# Shaping a minibinder to the strand edge and helix of CinA

An exposed β-strand poses a chemical problem for a binder: its backbone offers hydrogen bonds, but water can satisfy those too, so a partner must also suit the side chains around it. On damage-inducible protein CinA from Micrococcaceae, such a strand lies beside a helix, amid a mixture of greasy, acidic and basic groups.

The target sequence, possibly one domain of the protein: MRDATTLVRGLGRAGLSIATGESLTAGLVASRIADVPGASAVLQGGVVAYQVSVKRDVLGVDAGLLERHGPVHPEVAEQMAVGAARACGARIGVSTTGVAGPEPHGGHPAGTVYIGWAVLNEAGSEIQAQGHELLQLEGDRAAVRNATVDAVLAQGERILAAS

The starting 86-residue minibinder: MELPEFHGLTSITSNPQEILDKLREKGYNAELEEREPPDPETGKGMYSIIVYSSDSDIIKAAEADMEKFVEELKAEEEEDDDDDDD

Predicted structure:
């Protein structure tokens, strides 16, 4: 498993903050970040948006998008990341939404996960950059959730390297 | 401030370099990252393929190509896993 030390230290050096919008990981991303001493300087918080209504009402994911495509979708992941950053007052939002299993969901096999990211301007009013990654994972429920956390941490490191 | 956008696909496969090579042959700015080393029993590891572009049309094409190449590789892996013991 990937620890969050590189991410936390890189965020600190850059003067950047991060927030999480988590569905299937249910707080594991935020928890992995919080394991690092000094995380309080960079981790603003997070939202566990386990239900569609929380994605819509707390993270501001478009209702039409959720109705047409369901929660496991690249645009949902991107909007969740934006919503987490705005709700928590962070510059960077990251998100997870997908099927931990063992059963499929919404036409998606277990192990199908989207992770999203967004970088906002300082005021939180504009998206400076965003993206997503499709994860095609294998293994049991715990393996899928943990690999998702590792992918989000790596994505955060990539944001820092690209900026 | 320019912050390049990137999109990725992470999968479990035996030959991620083939996918990276195909993407680069098509002109994409692609990278490969090993997430988990190959399992000795299956020969498959976890790999991320990342494409960078500020052009949304290039990103859409790259995502489609990544999914296509991964599916082609998985189909090849299933053929290689079909061992007959007499």
């Amino acid at each position: 498993m990937r620890d969050a030390t590189t991410l936390v230290r890189g965020l600190g050096r850059a003067g950047l903050s991060i927030a999480t919008g988590e569905s299937l990981t249910a707080g594991l991303v935020a928890s992995r970040i919080a394991d690092v001493p000094g995380a309080s300087a960079v981790l603003q918080g997070g939202v566990v948006a386990y239900q569609v209504s929380v994605k819509r009402d707390v993270l501001g994911v478009d209702a039409g998008l959720l109705e047409r495509h369901g929660p496991v979708h690249p645009e949902v992941a991107e909007q969740m990341a934006v919503g987490a950053a705005r709700a928590c007052g962070a510059r960077i939002g990251v998100s997870t939404t997908g099927v931990a299993g063992p059963e499929p969901h919404g036409g998606h096999p277990a192990g199908t996960v989207y992770i999203g990211w967004a970088v906002l301007n300082e005021a939180g009013s504009e998206i400076q950059a965003q993206g997503h990654e499709l994860l095609q994972l294998e293994g049991d429920r715990a393996a899928v959730r943990n690999a998702t956390v590792d992918a989000v941490l790596a994505q955060g490191e990539r944001i820092l390297a690209a900026s | 401030m320019e912050l390049p956008e990137f999109h990725g696909l992470t999968s479990i496969t035996s030959n991620p370099q083939e996918i990276l090579d195909k993407l680069r042959e098509k002109g994409y700015n692609a990278e490969l990252e090993e997430r988990e080393p190959p399992d000795p029993e299956t020969g498959k590891g976890m790999y991320s393929i990342i494409v960078y572009s500020s052009d949304s049309d290039i990103i859409k094409a790259a995502e489609a190509d990544m999914e296509k190449f991964v599916e082609e590789l998985k189909a090849e892996e299933e053929e290689d896993d079909d061992d007959d013991d007499d």

All structures and outcomes here come from computer modelling, not from measurement. Each variant is built on the best design so far, called the template, and compared with it. Changes are always in the binder. Arg2, Pro74 and all residues numbered above 100 belong to the target.

## The sheet and the N-terminal loop

What happens when Glu33Gln and Ile50Trp enter the binder's second and third strands? Predicted affinity decreases sharply, and no reliable complex emerges. In the template, Glu33 forms salt bridges with the target's Arg2 and Arg158, and Ile50 rests against Arg158. Removing the charge, adding a bulky ring, or both may spoil the arginine's surroundings.

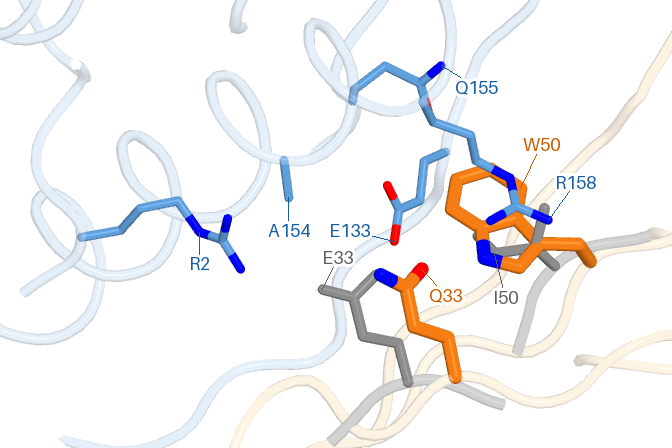
Ile50Trp and Glu33Gln near Arg2 and Arg158, with old side chains gray, new ones orange and target residues blue. These views use one predicted model apiece and draw its polar contacts as dashes; the text follows the consensus of the predictions, so the two can differ.

How does the binder fare with Leu3Val, Ile50Asn and Val70Ser? There is a steep decrease in predicted affinity, with the binder's placement left uncertain. Leu3, in the N-terminal loop, had lain against Val119, Ala129, Ala162 and Ser163, while Val70, in the second helix, only grazed Gln136. Each change removes hydrocarbon, which could weaken packing against the target or within the binder.

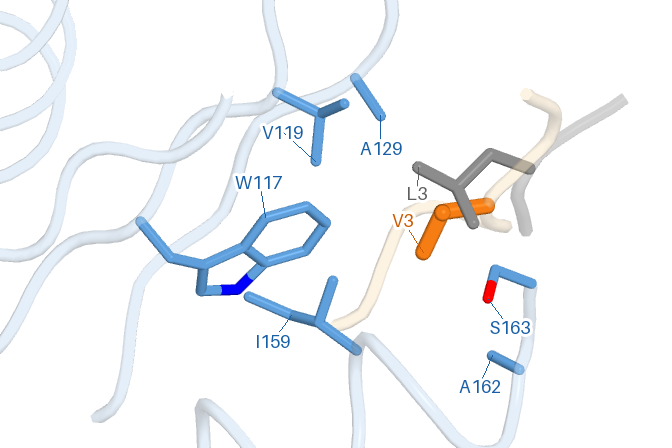
Leu3Val beside Trp117, Val119, Ala129, Ile159, Ala162 and Ser163.

What about Pro4Gln in the loop and Ser11Thr in the first strand? Predicted affinity increases, and this variant becomes the template. Ser11 scarcely reached Gln136, whereas threonine packs against it and forms a hydrogen bond. Threonine's branched shape also suits a strand. Gln4 merely brushes Trp117 and Ala162, where proline had rested on Ala162, and the binder's Arg35 gains contact with Ala151. Threonine offers the more visible explanation, but neither change is tested alone.

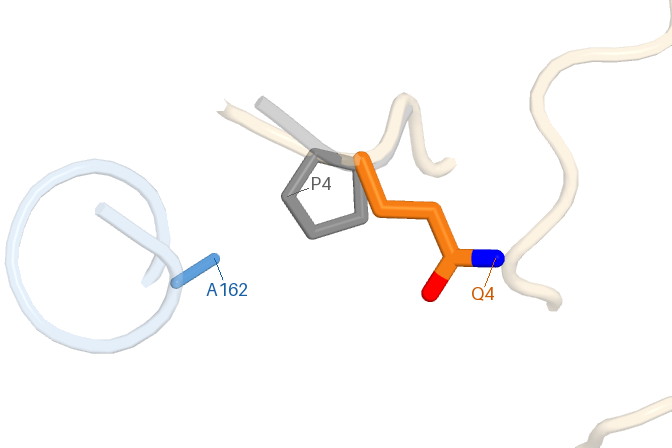
Pro4Gln next to the target's Ala162.

## The paired strand and its surroundings

What follows from Leu3Ser, Gly8Asn and Val70Asn? Predicted affinity decreases greatly. Asn8 hydrogen-bonds to Glu133 and Gln155, and Asn70 to Gln136, but Gly8's backbone pairing with His132 and Leu134 disappears. Ser3 gives up leucine's contacts with Val119 and Ala129, and the binder's Glu5 loses Ala129 and Gln130. The new polar bonds apparently cannot make up for this loosening.

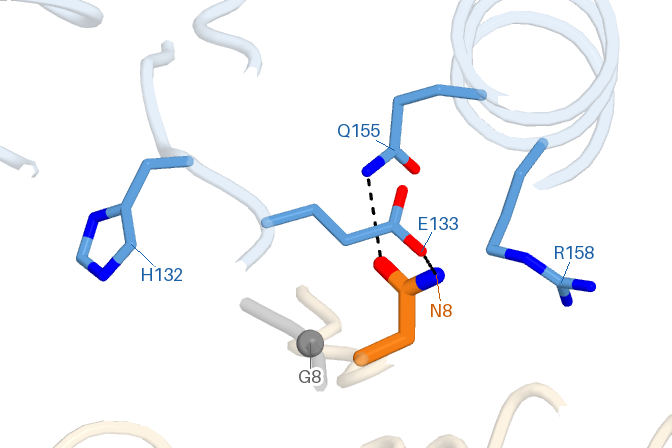
Gly8Asn among His132, Glu133, Gln155 and Arg158.

Where do Leu3Trp, Gly8Lys and Tyr52Asp lead? To a large decrease in predicted affinity, with no dependable binding arrangement. Tryptophan may be too broad for Leu3's place by Val119 and Ala129, and lysine adds a long cation where Gly8 pairs with the target's backbone. Tyr52, in the third strand, had only skimmed Arg158, though it might support the binder's fold.

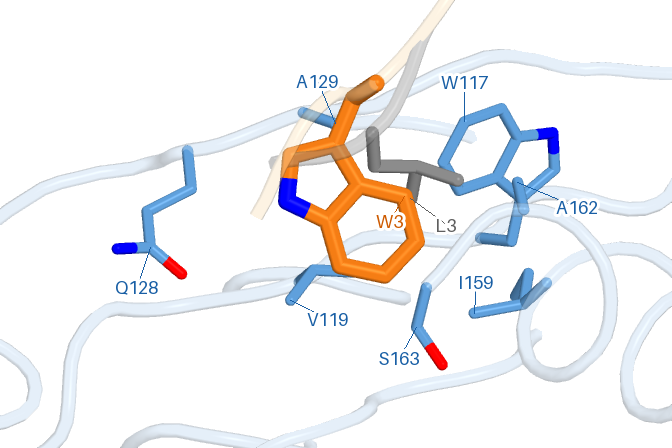
Leu3Trp with Trp117, Val119, Ala129, Ile159 and Ala162.

How do Gly8Asn, Arg35Leu and Ile50Glu combine? Predicted affinity is essentially unchanged, so the template stays. Asn8 again trades backbone pairing for bonds to Glu133 and Gln155. Glu50 keeps isoleucine's contact with Arg158 and adds a salt bridge. Leu35 settles on Ala154, giving up arginine's contacts with Asp150 and Ala151 but also its like-charge approach to Arg2. Gains and losses may cancel, and asparagine at position 8 is evidently tolerable in this company.

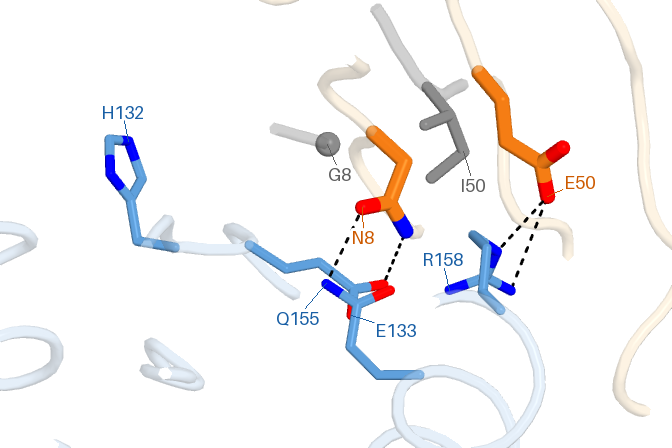
Gly8Asn and Ile50Glu around Glu133, Gln155 and Arg158.

## The aromatic contact and nearby charges

What is the effect of Phe6Tyr with Ile12Leu, both in the first strand? Predicted affinity decreases. Phe6 nestles among Trp117, Gln155, Arg158 and Ile159. Tyrosine hydrogen-bonds to Glu133 but leaves Gln155 and Ile159, while Leu12 keeps isoleucine's contacts with Leu137 and Glu138. The hydroxyl may draw the ring away from a well-fitting hydrophobic seat.

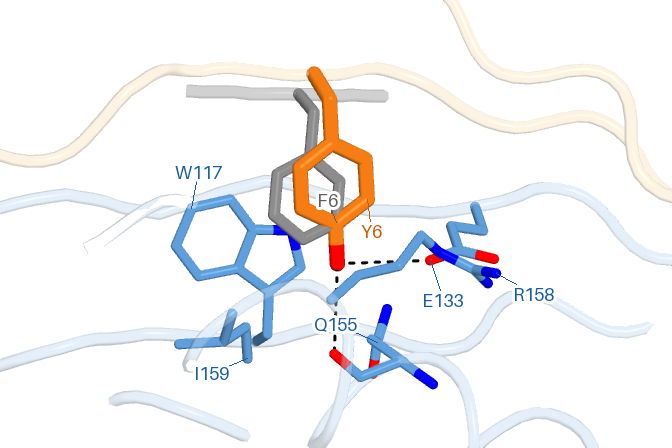
Phe6Tyr amid Trp117, Glu133, Gln155, Arg158 and Ile159.

And Phe6His together with Glu33Leu and Glu63Arg? The decrease in predicted affinity is large. Histidine, smaller and more polar, hydrogen-bonds to Trp117 but retains packing only there. Leu33 cannot form the salt bridge with Arg158. In the second helix, Arg63 lies against Pro74 in place of glutamate's hydrogen bond to His132. Any of these losses could contribute.

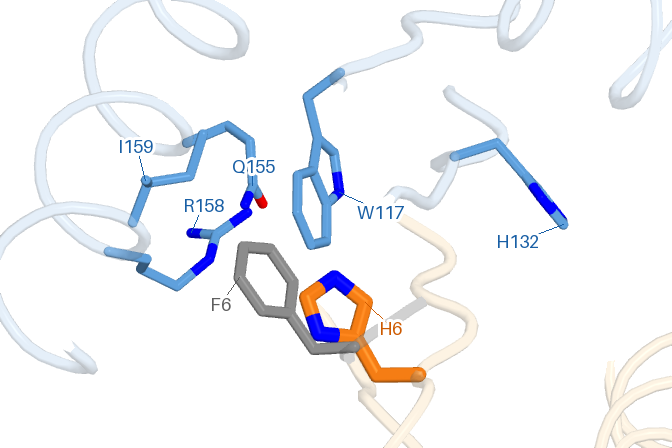
Phe6His near Trp117, His132, Gln155, Arg158 and Ile159.

What comes of Glu33Asp and Glu67Asn? Predicted affinity holds about level, and neither change is kept. Aspartate is shorter than glutamate yet still forms the salt bridge with Arg158, suggesting that charge matters more than length here. Asn67, in the second helix, nearly loses glutamate's contact with Leu134, at no evident net cost.

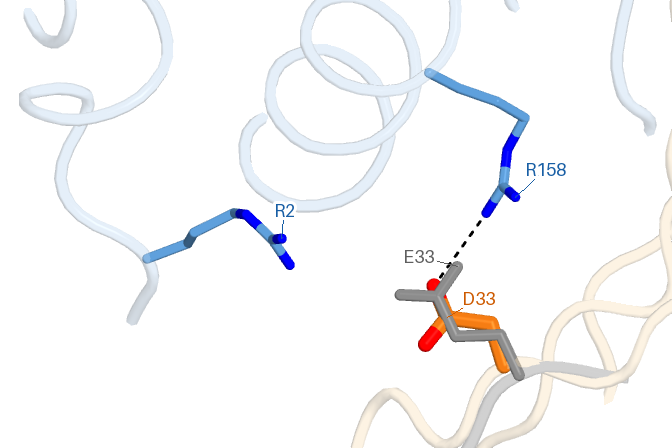
Glu33Asp with the target's Arg2 and Arg158.

How does Phe6Tyr behave alongside Thr10Gly and Glu71Arg? Predicted affinity decreases steeply. Tyr6 now hydrogen-bonds to Trp117 and Gln155, but again misses Ile159. Gly10 preserves the backbone pairing with Leu134 and Gln136 while losing threonine's packing on Leu135, and the neighbouring Thr11 no longer packs against Gln136. Glycine's flexibility probably loosens the strand. Position 71 makes no lasting target contact with either side chain.

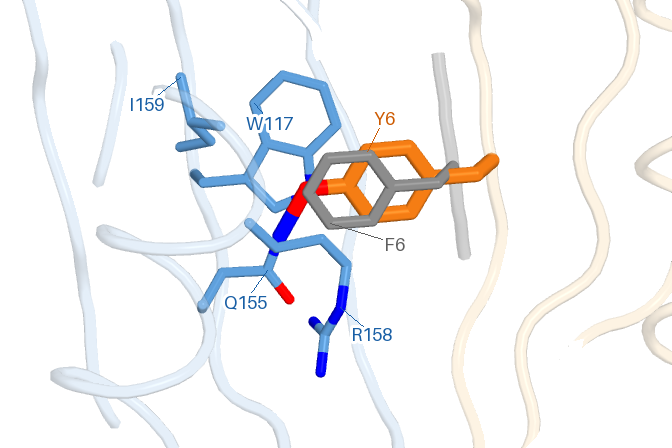
Phe6Tyr alongside Trp117, Gln155, Arg158 and Ile159.

## The middle of the binder's sheet

What do Leu9Lys, Thr10Val and Met46Phe do? They produce a major decrease in predicted affinity, and the complex cannot be modelled with confidence. In the template, Leu9 covers Leu134, Thr10 hydrogen-bonds to Glu133, and Met46 reaches Leu137 from the third strand. These changes put a charge beside a leucine, remove a hydroxyl and swap a flexible chain for a rigid ring, so the cause remains open.

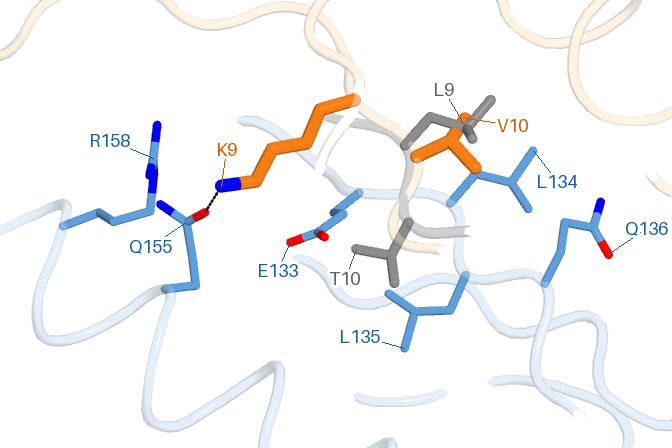
Thr10Val and Leu9Lys along Glu133, Leu134, Leu135 and Gln136.

How does the pair Met1Glu and Ser48Lys perform? Predicted affinity decreases by a wide margin. Ser48, in the third strand, had hardly met Glu133. Lysine forms a salt bridge with it and a hydrogen bond to Gln155, but also comes close to the positive Arg158. Glu1 abandons methionine's contact with Ser163, and Leu3 slips off Ala129 and Ser163. Repulsion and a loosened loop may outweigh the new bridge.

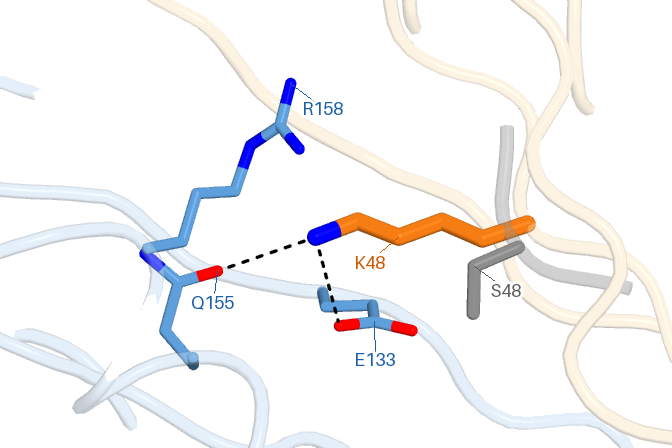
Ser48Lys near Glu133, Gln155 and Arg158.

What results from Thr10Phe and Arg35Trp? Predicted affinity again decreases sharply. Phe10 keeps the backbone pairing and reaches Leu137 as well as Leu135, but cannot hydrogen-bond to Glu133. Trp35 spreads across Asp150, Ala151 and Ala154, without arginine's bond to the Asp150 backbone. Meanwhile Thr11 loses its packing on Gln136, and Ile12 on Leu137, so the large rings may displace their neighbours.

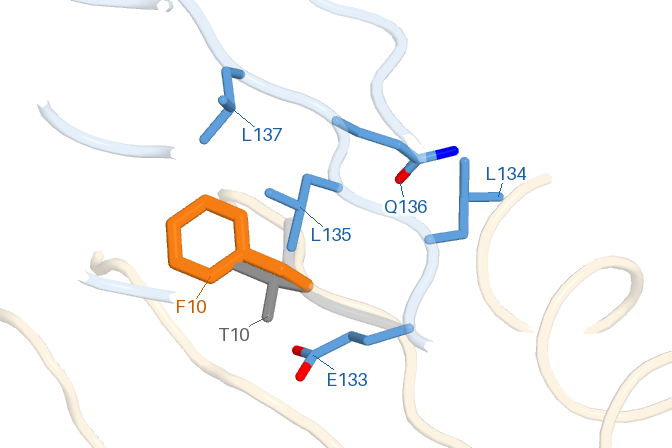
Thr10Phe beside Glu133, Leu134, Leu135, Gln136 and Leu137.

What if the second strand takes Glu33Lys and Arg35Asn? A large decrease in predicted affinity follows. Lys33 replaces the acidic partner of Arg158 with a like charge and makes only a glancing contact. Asn35 falls short of Asp150 and Ala151, where arginine had rested. Since an earlier variant tolerates losing Arg35, the charge reversal is the likelier cause, though it is not isolated.

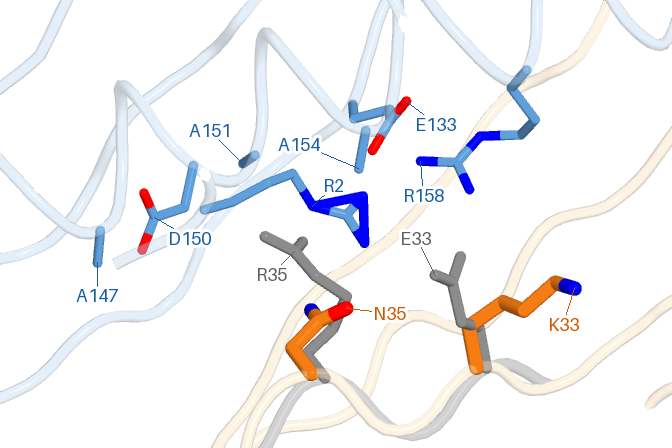
Arg35Asn and Glu33Lys facing Arg2, Asp150, Ala151 and Arg158.

## The N-terminal segment and first strand

How does the binder respond to Met1Ser and Glu5Ser? Predicted affinity stays about the same, leaving the template in place. Ser1 exchanges methionine's packing on Ser163 for a hydrogen bond to its backbone. Ser5 keeps glutamate's bond to the Gln130 backbone while losing Ala129. Small polar side chains seem adequate at both positions.

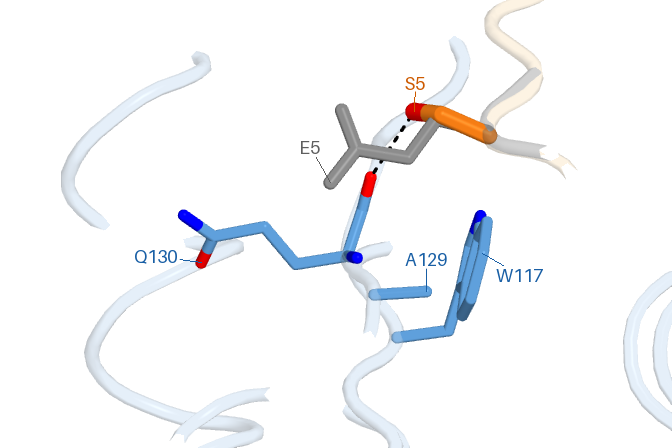
Glu5Ser near Trp117, Ala129 and Gln130.

What happens when Phe6Tyr accompanies Gly8Arg? Predicted affinity decreases, and the binder shifts on the target. Tyr6 makes only faint contact with Trp117 and Gln155, in place of phenylalanine's close fit. Arg8 lies against Glu133 and Arg158 and keeps the backbone bond to Leu134, but loses the one to His132. Its bulk, and its positive charge beside Arg158, may help push the binder aside.

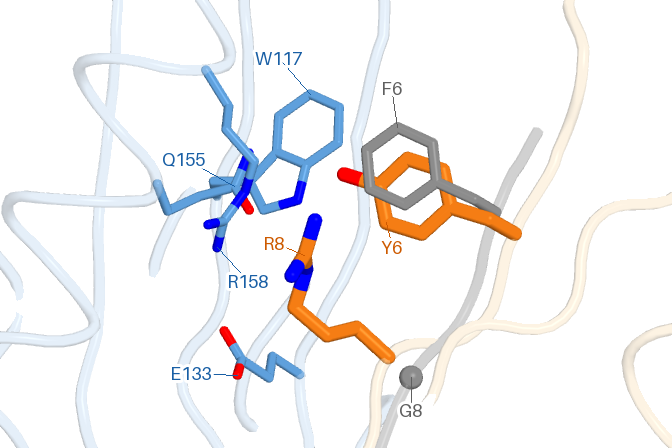
Phe6Tyr and Gly8Arg with Trp117, Glu133, Gln155 and Arg158, the old binder laid onto the new pose.

What is the outcome of Leu3Met, His7Phe and Leu9Ile? Predicted affinity increases, and all three changes pass into the template. Flexible, unbranched Met3 retains leucine's contacts with Val119, Ala129 and Ser163 and adds Trp117, Ile159 and Ala162. Phe7 packs on His132 and Glu133, replacing histidine's hydrogen bond to His132 and contact with Gly131. Ile9 covers Leu134 as leucine did. Broader hydrophobic packing plausibly outweighs the loss of the Gly8 bond to His132 and the Thr10 bond to Glu133, though no single change can be credited.

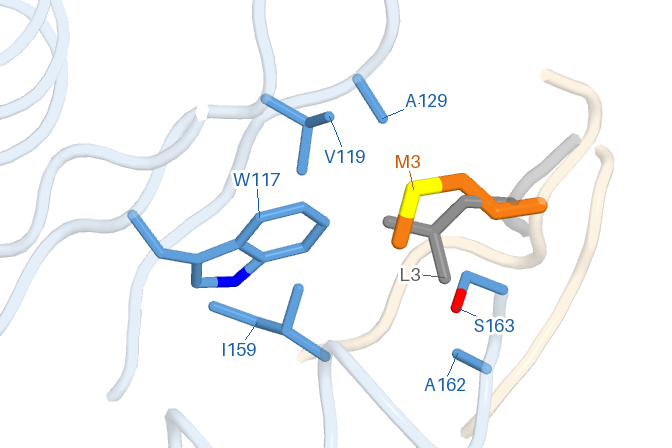
Leu3Met among Trp117, Val119, Ala129, Ile159, Ala162 and Ser163.

What do Glu5Leu, Ile12Val and Ile50Val bring? Predicted affinity barely moves, and the template is retained. Leu5 lies on Ala129, whereas glutamate in this template lies on Trp117. Val12 keeps Glu138 but loses Leu137, and Val50 still meets Arg158. These modest exchanges appear to balance.

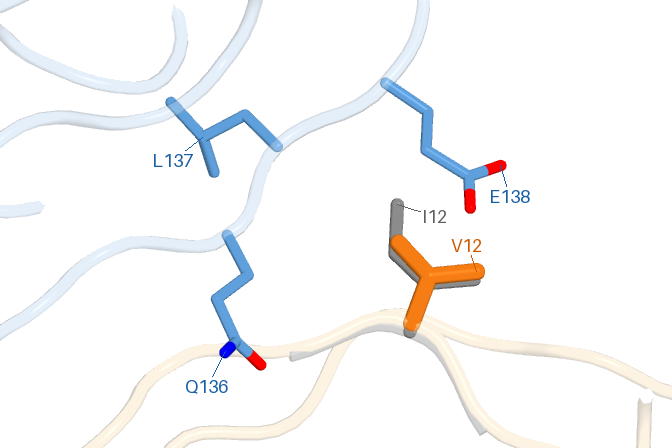
Ile12Val next to Gln136, Leu137 and Glu138.

## What the site asks of a binder

The best design carries Leu3Met, Pro4Gln, His7Phe, Leu9Ile and Ser11Thr. Its predicted affinity exceeds that of the starting binder, and its interface is modelled with confidence.

Its sequence: MEMQEFFGITTITSNPQEILDKLREKGYNAELEEREPPDPETGKGMYSIIVYSSDSDIIKAAEADMEKFVEELKAEEEEDDDDDDD

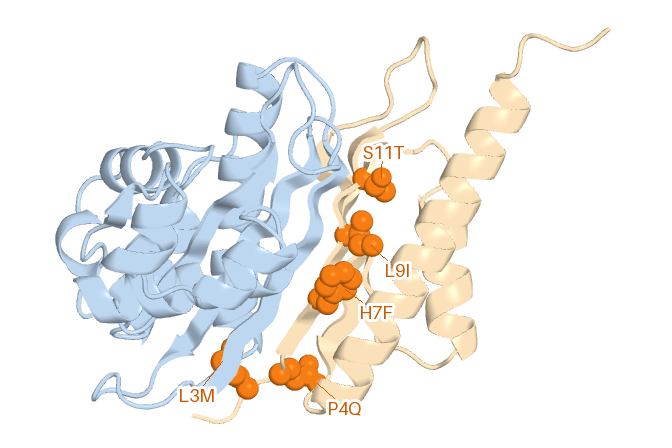
The whole final complex, with the target pale blue, the binder pale orange and side chains that differ from the start as orange spheres.

Because the changes come in groups, preferences at single positions are inferences. The predictions favor a binder strand that pairs through Gly8 and Thr10 with the backbone of the target's Leu134 and Gln136, with Ile9 covering Leu134 and Thr11 meeting Gln136. They also favor a flexible hydrophobic chain at position 3, reaching from Val119 to Ile159, and phenylalanine at position 6, between Trp117 and the target's helix. Phenylalanine at 7 fits against His132. An acid at 33, either glutamate or aspartate, complements Arg158.

There is some latitude at positions 1, 5, 12 and 67, and position 50 accepts valine or glutamate in the combinations tried. The predictions argue against polar rings at 6, short or very bulky side chains at 3, replacing Thr10, and placing positive charge near Arg158 from positions 8, 33 or 48. Above all, they favor keeping the hydrophobic contacts seated over adding hydrogen bonds or salt bridges that disturb them.